# Shaping a minibinder against N-formylglutamate deformylase

The surface this binder covers on N-formylglutamate deformylase from Sphingomonas is a patch of nonpolar side chains drawn from helices, strands and loops, with charged residues, mostly arginines, alongside it. Every structure and outcome described here is computed, not measured in a laboratory.

Target sequence: MTRSPLSPPLLLPAAGGLPVLLSIPHSGREYPRWLLAESRRGLAALEPLEDPLVDRLAWRAIGLGVPTVIARAPRAAIDCNRSPEEIDPSTISMAPEADPGPRARGGLGLIPGRTPRDGELWRRKLSMAELEQRKAEAWTPYHQAVETGLEQLQRRFGEVLLLDCHSMPARGAKHPPIVFGDRHARTSARWLSDLARRTVEEQGLRVAFNDPYAGGWIVEHHGHPQAGVHALQIEIDRGHYLDATMRKPGPGFARLANLLEILARALGEALLGRAANLPAAAE

Starting binder, 90 residues: MRLRRILEAAREIKRESRNREEFVYRMVDYLVEKATEDGEEEEEDVEEFAELAEELGEEMEEYRDSDTPLARYLYYFLREFIREALEELE

The predicted pose of the binder on its target:
């Protein structure tokens, strides 16, 4: 069967001197017709899985020459922030018998199958062959691009940061609008996480770590701080950059775009300063 | 018509910009907000829209493989608008 392929990720090359790579896995909105035909309730039930316009929020950081990987395929088609093992047997026919994990059991595995608002997303279970095809088209190239980008930066600079950029449903004024996830200090060194917090707080925004979002598979898989590869997930409250529709820029959009630029610069410059102060190995 | 307005803005920004780097920066800055403006398209405008969308895509081809990430981003950003416009016509 020759359906149109899912869009591959957009790769924006390194052009600056900062050891930071951006990952934006949930802003993809290129829905092929065949995907919509498989949807039980259509686009209106699939779009809520998106992190709307986080790829656009990143434009100023991209302008610093920070290499960036952006998923163009929608999260509903395949979630780049899930492991290949997070296969929900309620969504995928003949899924492996291994425990798919809590995110997949909750309906938000490698291929999302259910949401609280809309229930079951698809007209039928998908085959493992379709899952493998989607993985090859969108998921594997995404992670290859991230891995290659991090390796290239690490060769140049020694230490590198993967900043995995997301947004979260608006939580209201009681809650911090910025949540970082470092998997409870497993994916980024404490000093770098502390700097990320201070950088955001200096811009007048409250910050939480690991609650309610501790980070997904991207930071878990790629983040190895003891080997010089740090990974932080950032979740931005949608009410702080979107309008009331939650689909268009709101009055805070420019501020949050500036925040991502400031954050990438501050963390990148700190990594450069650290590398410059480390003693070289003796010859 | 959204793509016609984008093309007109691109021409104006190009006239005002001192170099390609400034043009790219100002175009992305404009598009970030404009990409979310909606308007009803008239039937005649839809046909002109398709012609402008293809013309705009060809003019931006030199950015597709640019080593400058914001220029490459501009190319793909504009392609998104063109793709959406073509889908609306079909």
């Amino acid at each position: 069967m020759t359906r149109s392929p899912l869009s591959p990720p957009l790769l924006l090359p390194a052009a600056g001197g900062l050891p930071v790579l951006l990952s934006i896995p949930h802003s993809g909105r290129e829905y092929p017709r065949w995907l919509l035909a498989e949807s039980r309730r259509g686009l209106a039930a699939l779009e809520p899985l998106e992190d709307p316009l986080v790829d656009r929020l990143a434009w100023r950081a991209i302008g610093l020459g920070v290499p960036t990987v952006i998923a163009r395929a929608p999260r509903a088609a395949i979630d780049c922030n899930r492991s290949p093992e997070e296969i929900d047997p309620s969504t995928i026919s003949m899924a492996p018998e291994a425990d798919p994990g809590p995110r997949a059991r909750g309906g938000l595995g490698l291929i999302p199958g259910r949401t609280p608002r809309d229930g079951e997303l698809w007209r039928r279970k998908l085959s493992m062959a379709e899952l493998e095809q989607r993985k090859a088209e969108a998921w594997t190239p995404y992670h290859q691009a991230v891995e290659t980008g991090l390796e290239q930066l690490q060769r140049r600079f020694g230490e590198v940061l993967l900043l995995d950029c997301h947004s979260m449903p608006a939580r209201g004024a009681k809650h911090p609008p910025i949540v970082f996830g470092d998997r409870h200090a497993r994916t980024s060194a404490r000093w770098l996480s502390d700097l990320a917090r201070r950088t955001v707080e200096e811009q007048g925004l409250r910050v939480a770590f690991n609650d309610p979002y501790a980070g997904g598979w991207i930071v878990e898989h790629h983040g190895h701080p003891q080997a010089g590869v740090h990974a932080l997930q950032i979740e931005i409250d949608r009410g702080h950059y979107l309008d009331a529709t939650m689909r268009k820029p709101g009055p805070g959009f420019a501020r949050l775009a500036n925040l991502l630029e400031i954050l990438a610069r501050a963390l990148g410059e700190a990594l450069l300063g650290r590398a410059a102060n480390l003693p070289a190995a003796a010859e | 018509m959204r793509l016609r307005r984008i093309l007109e803005a691109a021409r104006e920004i190009k006239r005002e910009s001192r170099n390609r780097e400034e043009f790219v920066y100002r175009m992305v800055d404009y598009l970030v907000e404009k990409a979310t403006e909606d308007g009803e398209e008239e039937e005649e405008d839809v046909e002109e829209f398709a012609e402008l969308a293809e013309e705009l895509g060809e003019e931006m081809e030199e950015y597709r493989d640019s080593d400058t990430p914001l220029a490459r981003y501009l190319y793909y950003f504009l392609r998104e608008f063109i793709r959406e416009a073509l889908e609306e016509l079909e």

The binder meets this surface mainly through two helices. Helix 2 lays Y25, V28, D29 and V32 against target W59. Helix 4 sets P69, L70, Y73 and Y76 among target L10, L12 and I62, then continues toward the target's charged residues. Each design below makes one change to the working design, the best so far, and is compared with it.

## Helix 4 and the surface beneath it

Once R to N at position 83 is introduced, the binder is predicted to be neither tighter nor weaker. R83, late in helix 4, rests against target E30, while the shorter, neutral asparagine makes no lasting contact. That interaction appears to contribute little, and the starting sequence remains the working design.

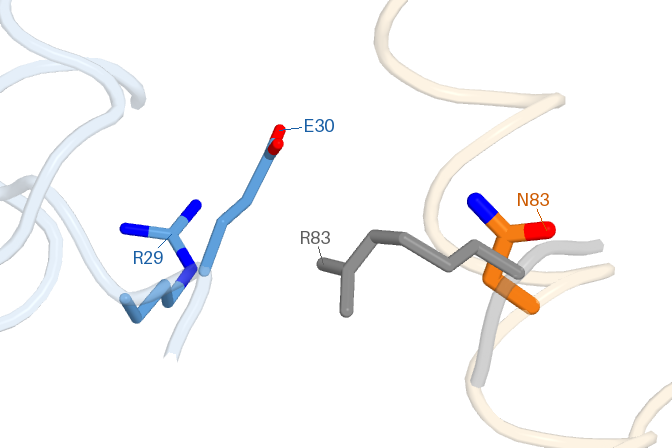
R to N at binder position 83, with the old side chain in gray, the new one in orange, and target R29 and E30 in blue. Each close-up shows one of several predicted models, with close polar atoms joined by dashes; some don't hold up in repeat predictions, and the text doesn't count them.

The variant with Y to R at position 73 is predicted to bind the target far worse. Y73 lies against target L10, L12, I62 and I70 and hydrogen bonds to the backbone of target D55. With arginine, the binder cannot be placed reliably. A charged group is probably a poor substitute for an aromatic ring in such nonpolar surroundings, and Y73 stays.

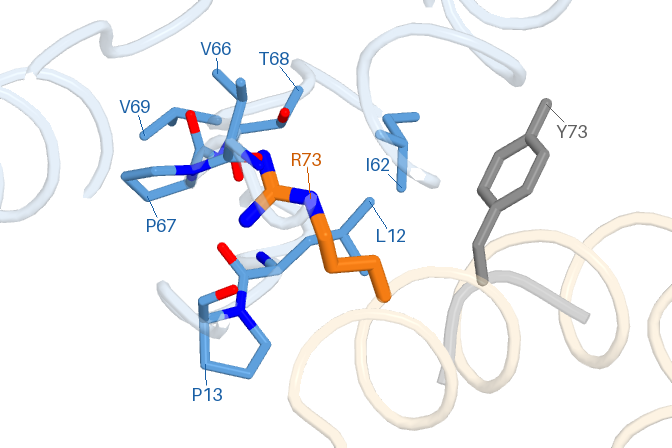
Y to R at binder position 73, laid onto the earlier design's pose, near target L12, P13 and I62.

Introduce F to Y at position 81 and what you get is an improvement in predicted binding. F81, on helix 4, only grazes target R56, and the tyrosine has no persistent target contact in this model. The change adds a hydroxyl to the ring, but the contacts do not explain the gain. Y81 enters the working design.

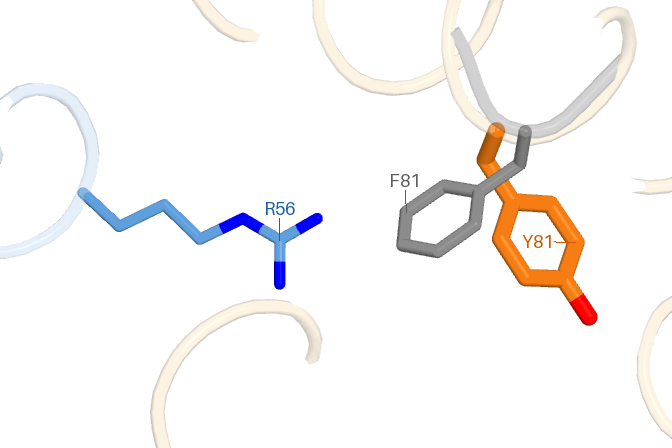
F to Y at binder position 81, shown with target R56.

The short version for Y to D at position 76: far worse binding is expected. Y76 reaches from helix 4 to cover L10 on a target strand, and the aspartate variant has no dependable bound arrangement. A small, charged side chain presumably cannot shield that leucine from water as a broad ring does. The tyrosine is retained.

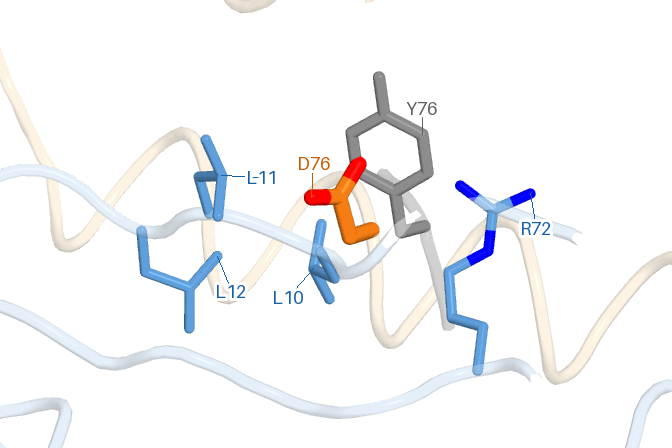
Y to D at binder position 76, overlaid on the earlier design's pose, with target L10, L11, L12 and R72.

Once P to Y at position 69 is introduced, the modelled binder becomes much weaker. P69, at the start of helix 4, nestles against target L12, P13, A15 and G65. With tyrosine there, the binder's placement is uncertain. The site may have room for a compact proline but not a large aromatic ring, and the change is dropped.

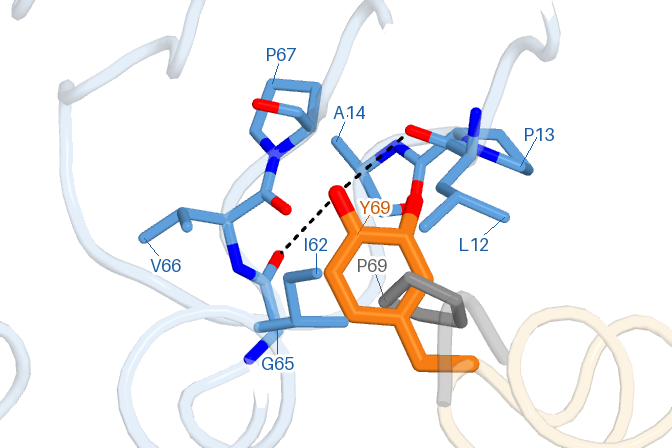
P to Y at binder position 69, among target L12, P13, A14, I62 and G65.

The variant with F to D at position 77 is expected to bind far worse. F77, midway along helix 4, leans on target R56. Aspartate might seem a natural partner for arginine, yet no convincing complex emerges. This suggests that the position needs nonpolar packing, which arginine's long side chain can accept, more than an opposite charge. The working design is unchanged.

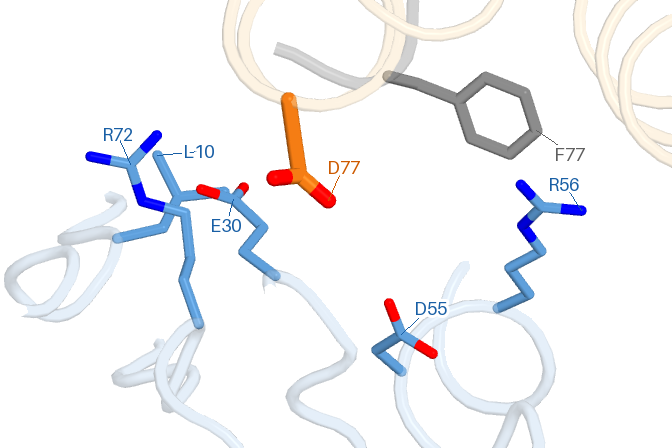
F to D at binder position 77, with target L10, D55 and R56.

## Helix 2 and the start of helix 4

Introduce E to V at position 33 and the prediction shows no real shift in binding. E33, on helix 2, has no consistent target partner in the working design, whereas valine touches target F253. An added nonpolar contact is evidently no guarantee of a benefit, and E33 stays.

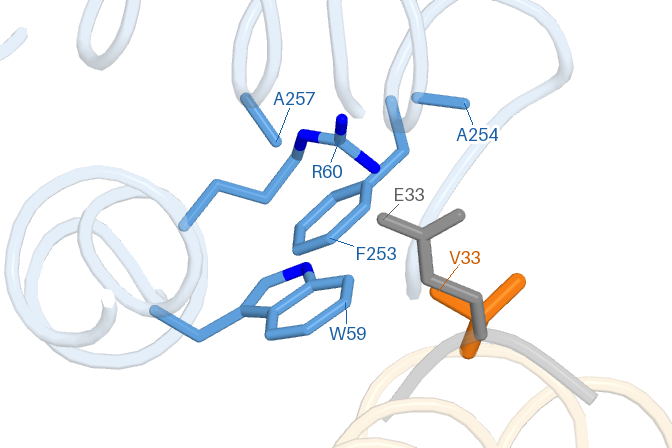
E to V at binder position 33, near target W59, R60 and F253.

For L to D at position 70, the prediction is simply put: much worse binding. L70, early in helix 4, fits against W59, I62 and G63 on a target helix, and the aspartate variant cannot be positioned with confidence. Burying a carboxylate there would probably strip away its water without supplying a charged partner. The leucine is kept.

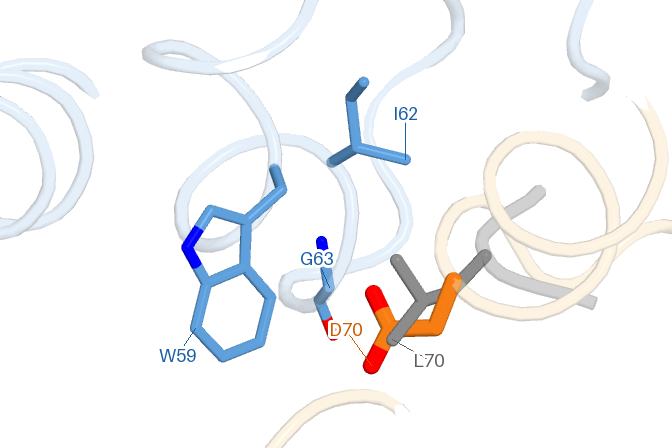
L to D at binder position 70, superimposed on the earlier design's pose, beside target W59, I62 and G63.

Once P to I at position 69 is introduced, predicted binding becomes far weaker. Isoleucine still meets target L12, P13 and A15, but trades G65 for A14. Elsewhere, binder R72 leaves target P13 and binder R83 loses a salt bridge to target E30, although binder V32 gains contact with target R56. Since both tyrosine and isoleucine fare badly, proline's compact shape or constrained backbone seems to matter more than hydrophobicity alone. P69 remains.

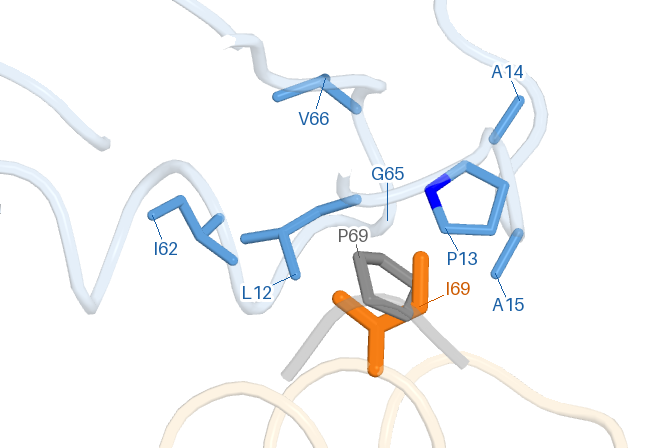
P to I at binder position 69, with target L12, P13, A14, A15 and G65.

## Along helix 4 and the loop before it

The variant with R to N at position 83, now made alongside Y81, is predicted to bind about as well as the working design. Here R83 forms a salt bridge with target E30 but also sits near the positive charge of target R72. Asparagine does neither, and the bridge from binder E90 to target R33 also disappears. Lost attraction and relieved repulsion may offset each other, or all may be minor. R83 is retained.

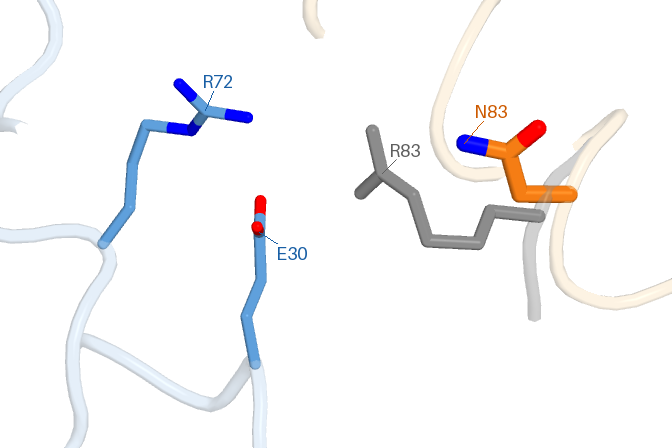
R to N at binder position 83, shown with target E30 and R72.

Introduce L to S at position 78 and computed binding improves. Neither side chain at this helix 4 position keeps contact with the target, so the effect is presumably indirect. Binder V32, T68 and P69 gain contacts with target R56, A15 and I62, respectively, and binder R83 is no longer close to the like charge of target R72. Meanwhile, P69 gives up target A15, and binder E90 loses its bridge to target R33. The smaller residue may let the helices settle differently. S78 joins Y81 in the working design.

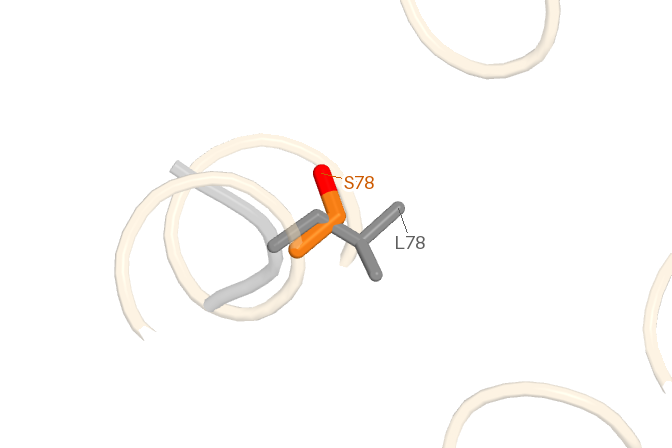
L to S at binder position 78, with no target residue near enough to be drawn.

The short version for T to D at position 68: no change in binding is expected. T68, in the loop before helix 4, touches target A15, and aspartate does not. Binder P69 picks up A15 instead, which may compensate. Binder V32 and E33 also lose contacts with target R56 and F253, with little apparent cost. The threonine stays.

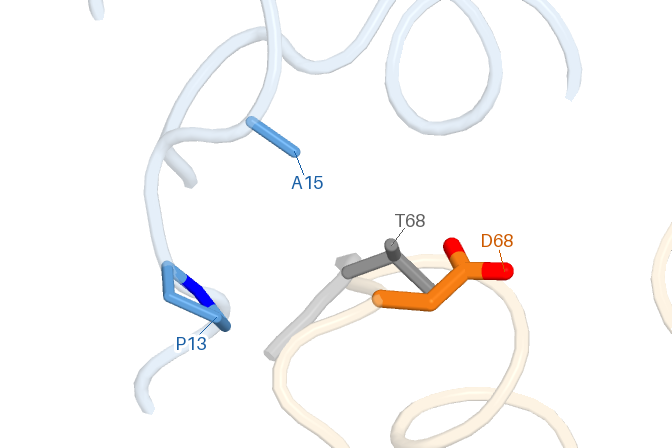
T to D at binder position 68, beside target P13 and A15.

Once E to Q at position 80 is introduced, the modelled binder is neither tighter nor weaker. E80, on helix 4, forms salt bridges with target R29 and R56, while the similarly sized but neutral glutamine merely brushes R29. Such bridges can contribute little when water competes for both charges, which may be the case here. E80 is kept.

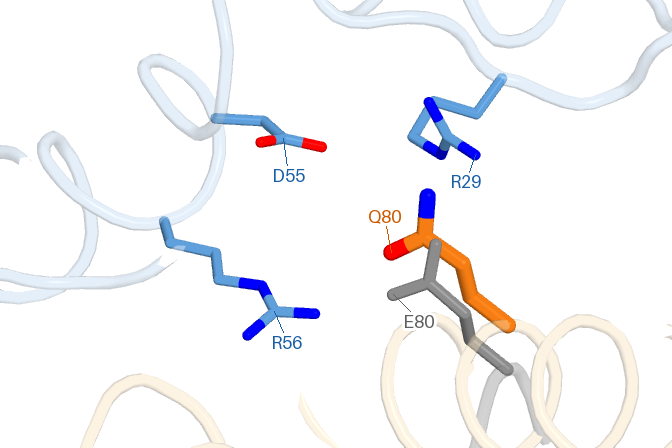
E to Q at binder position 80, with target R29, D55 and R56.

## Around target R56 and W59

The variant with D to I at position 29 is predicted to bind far worse. Both side chains contact target W59 from helix 2, but their neighbours behave differently. With isoleucine, binder Y25 and V28 come away from W59, and Y25 loses its hydrogen bond to target R60. New contacts along helix 4 do not make up the difference. The branched side chain may disturb how helix 2 sits on the tryptophan, and D29 remains.

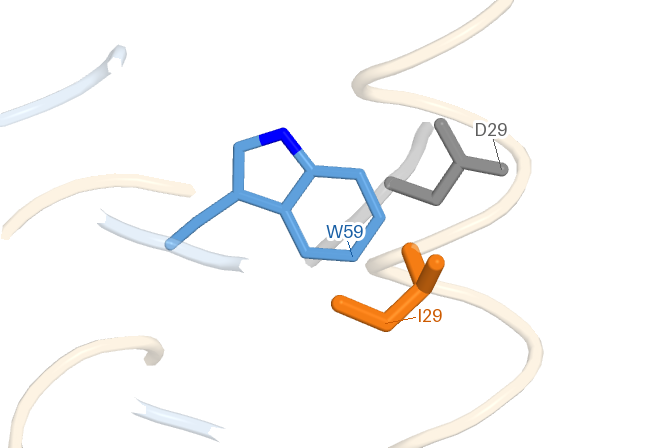
D to I at binder position 29, next to target W59.

Introduce F to L at position 77 and the result is better predicted binding. Leucine rests on target R56 just as phenylalanine does, while binder Y73 gains hydrogen bonds to the side chain of target D55 and the backbone of R56. Binder E33 also reaches target P249. Taken with the aspartate result, this suggests that position 77 should stay nonpolar, with a less bulky side chain letting its neighbours fit more closely. L77 is carried forward with S78 and Y81.

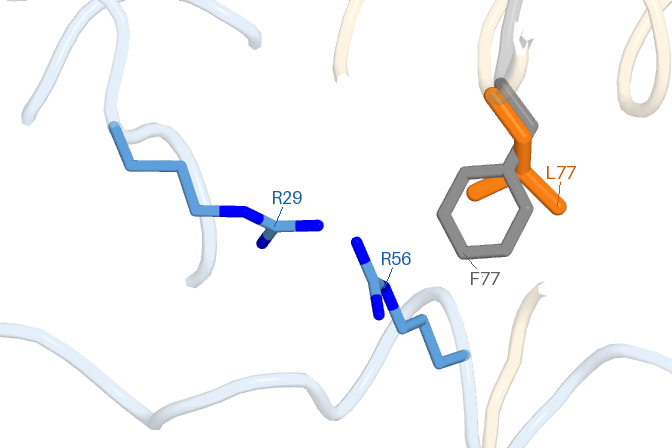
F to L at binder position 77, shown with target R29 and R56.

In brief, Y to P at position 73 is expected to make binding far worse. Proline keeps contact with target L12 and I62 but loses I70 and the hydrogen bonds to target D55 and R56. The binder shifts, pulling Y25 and V28 off target W59, even as L77 meets that tryptophan and binder E84 pairs with target R56. Both the missing ring and proline's tendency to distort a helix could be responsible. Y73 stays.

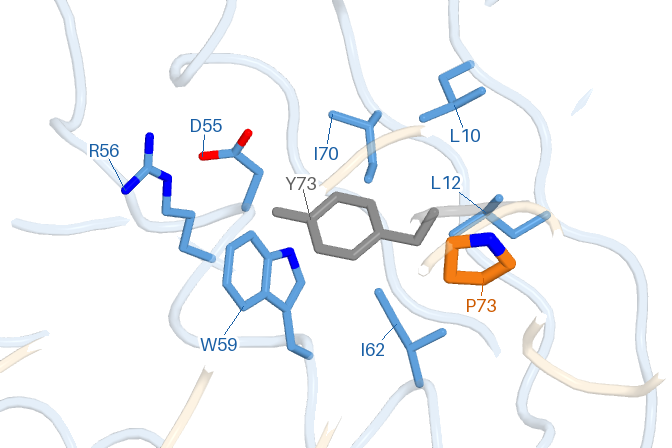
Y to P at binder position 73, among target L12, D55, R56, I62 and I70.

Once Y to I at position 25 is introduced, predicted binding is neither stronger nor weaker. Y25, on helix 2, lies against target W59 and hydrogen bonds to target R60. Isoleucine preserves only the W59 contact, and binder Y81 gains packing against target R56. The hydrogen bond to R60 therefore looks dispensable, but the change offers no advantage and is not adopted.

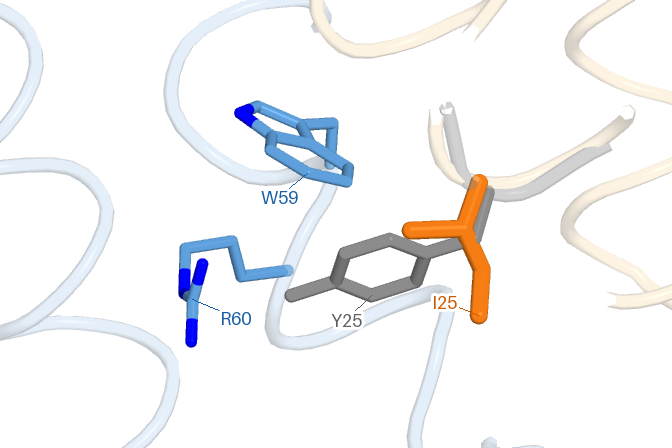
Y to I at binder position 25, beside target W59 and R60.

## The whole interface

The best design of the series combines F to L at position 77, L to S at position 78 and F to Y at position 81. It is predicted to bind far better than the starting design, and its interface is modelled with confidence. In this complex, Y81 hydrogen bonds to target R56, a contact not seen when that change first enters.

Final binder: MRLRRILEAAREIKRESRNREEFVYRMVDYLVEKATEDGEEEEEDVEEFAELAEELGEEMEEYRDSDTPLARYLYYLSREYIREALEELE

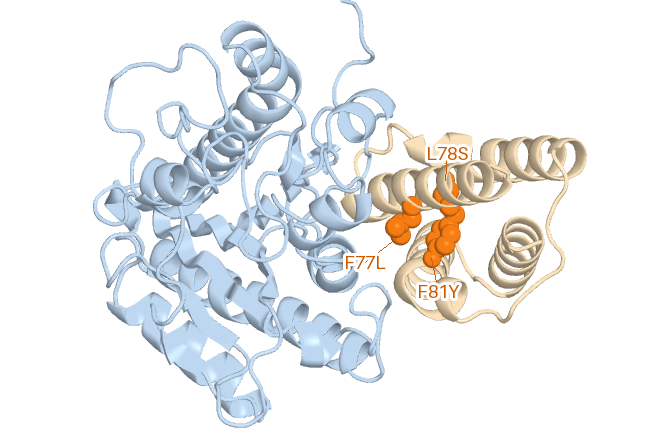
The final complex, with the target in pale blue, the binder in pale orange, and the side chains that differ from the start as orange spheres.

## What this target wants from a binder

The predictions favor a closely fitted, largely nonpolar face on helix 4. That means proline at position 69 against target L12 and P13, leucine at 70 against target W59 and I62, and tyrosine at 76 over target L10. Tyrosine at 73 supplies both a ring for packing and hydrogen bonds to target D55 and R56. Near R56, leucine at 77 and tyrosine at 81 are each preferred to phenylalanine, while serine at 78 seems to help indirectly.

On helix 2, the predictions favor keeping positions 25, 28, 29 and 32 together around target W59, with aspartate rather than isoleucine at 29 and either tyrosine or isoleucine at 25. Positions 33, 68, 80 and 83 tolerate the changes tried, even where salt bridges are lost. The choices to avoid are charged side chains at 70, 73, 76 and 77, bulkier residues at 69, and proline at 73.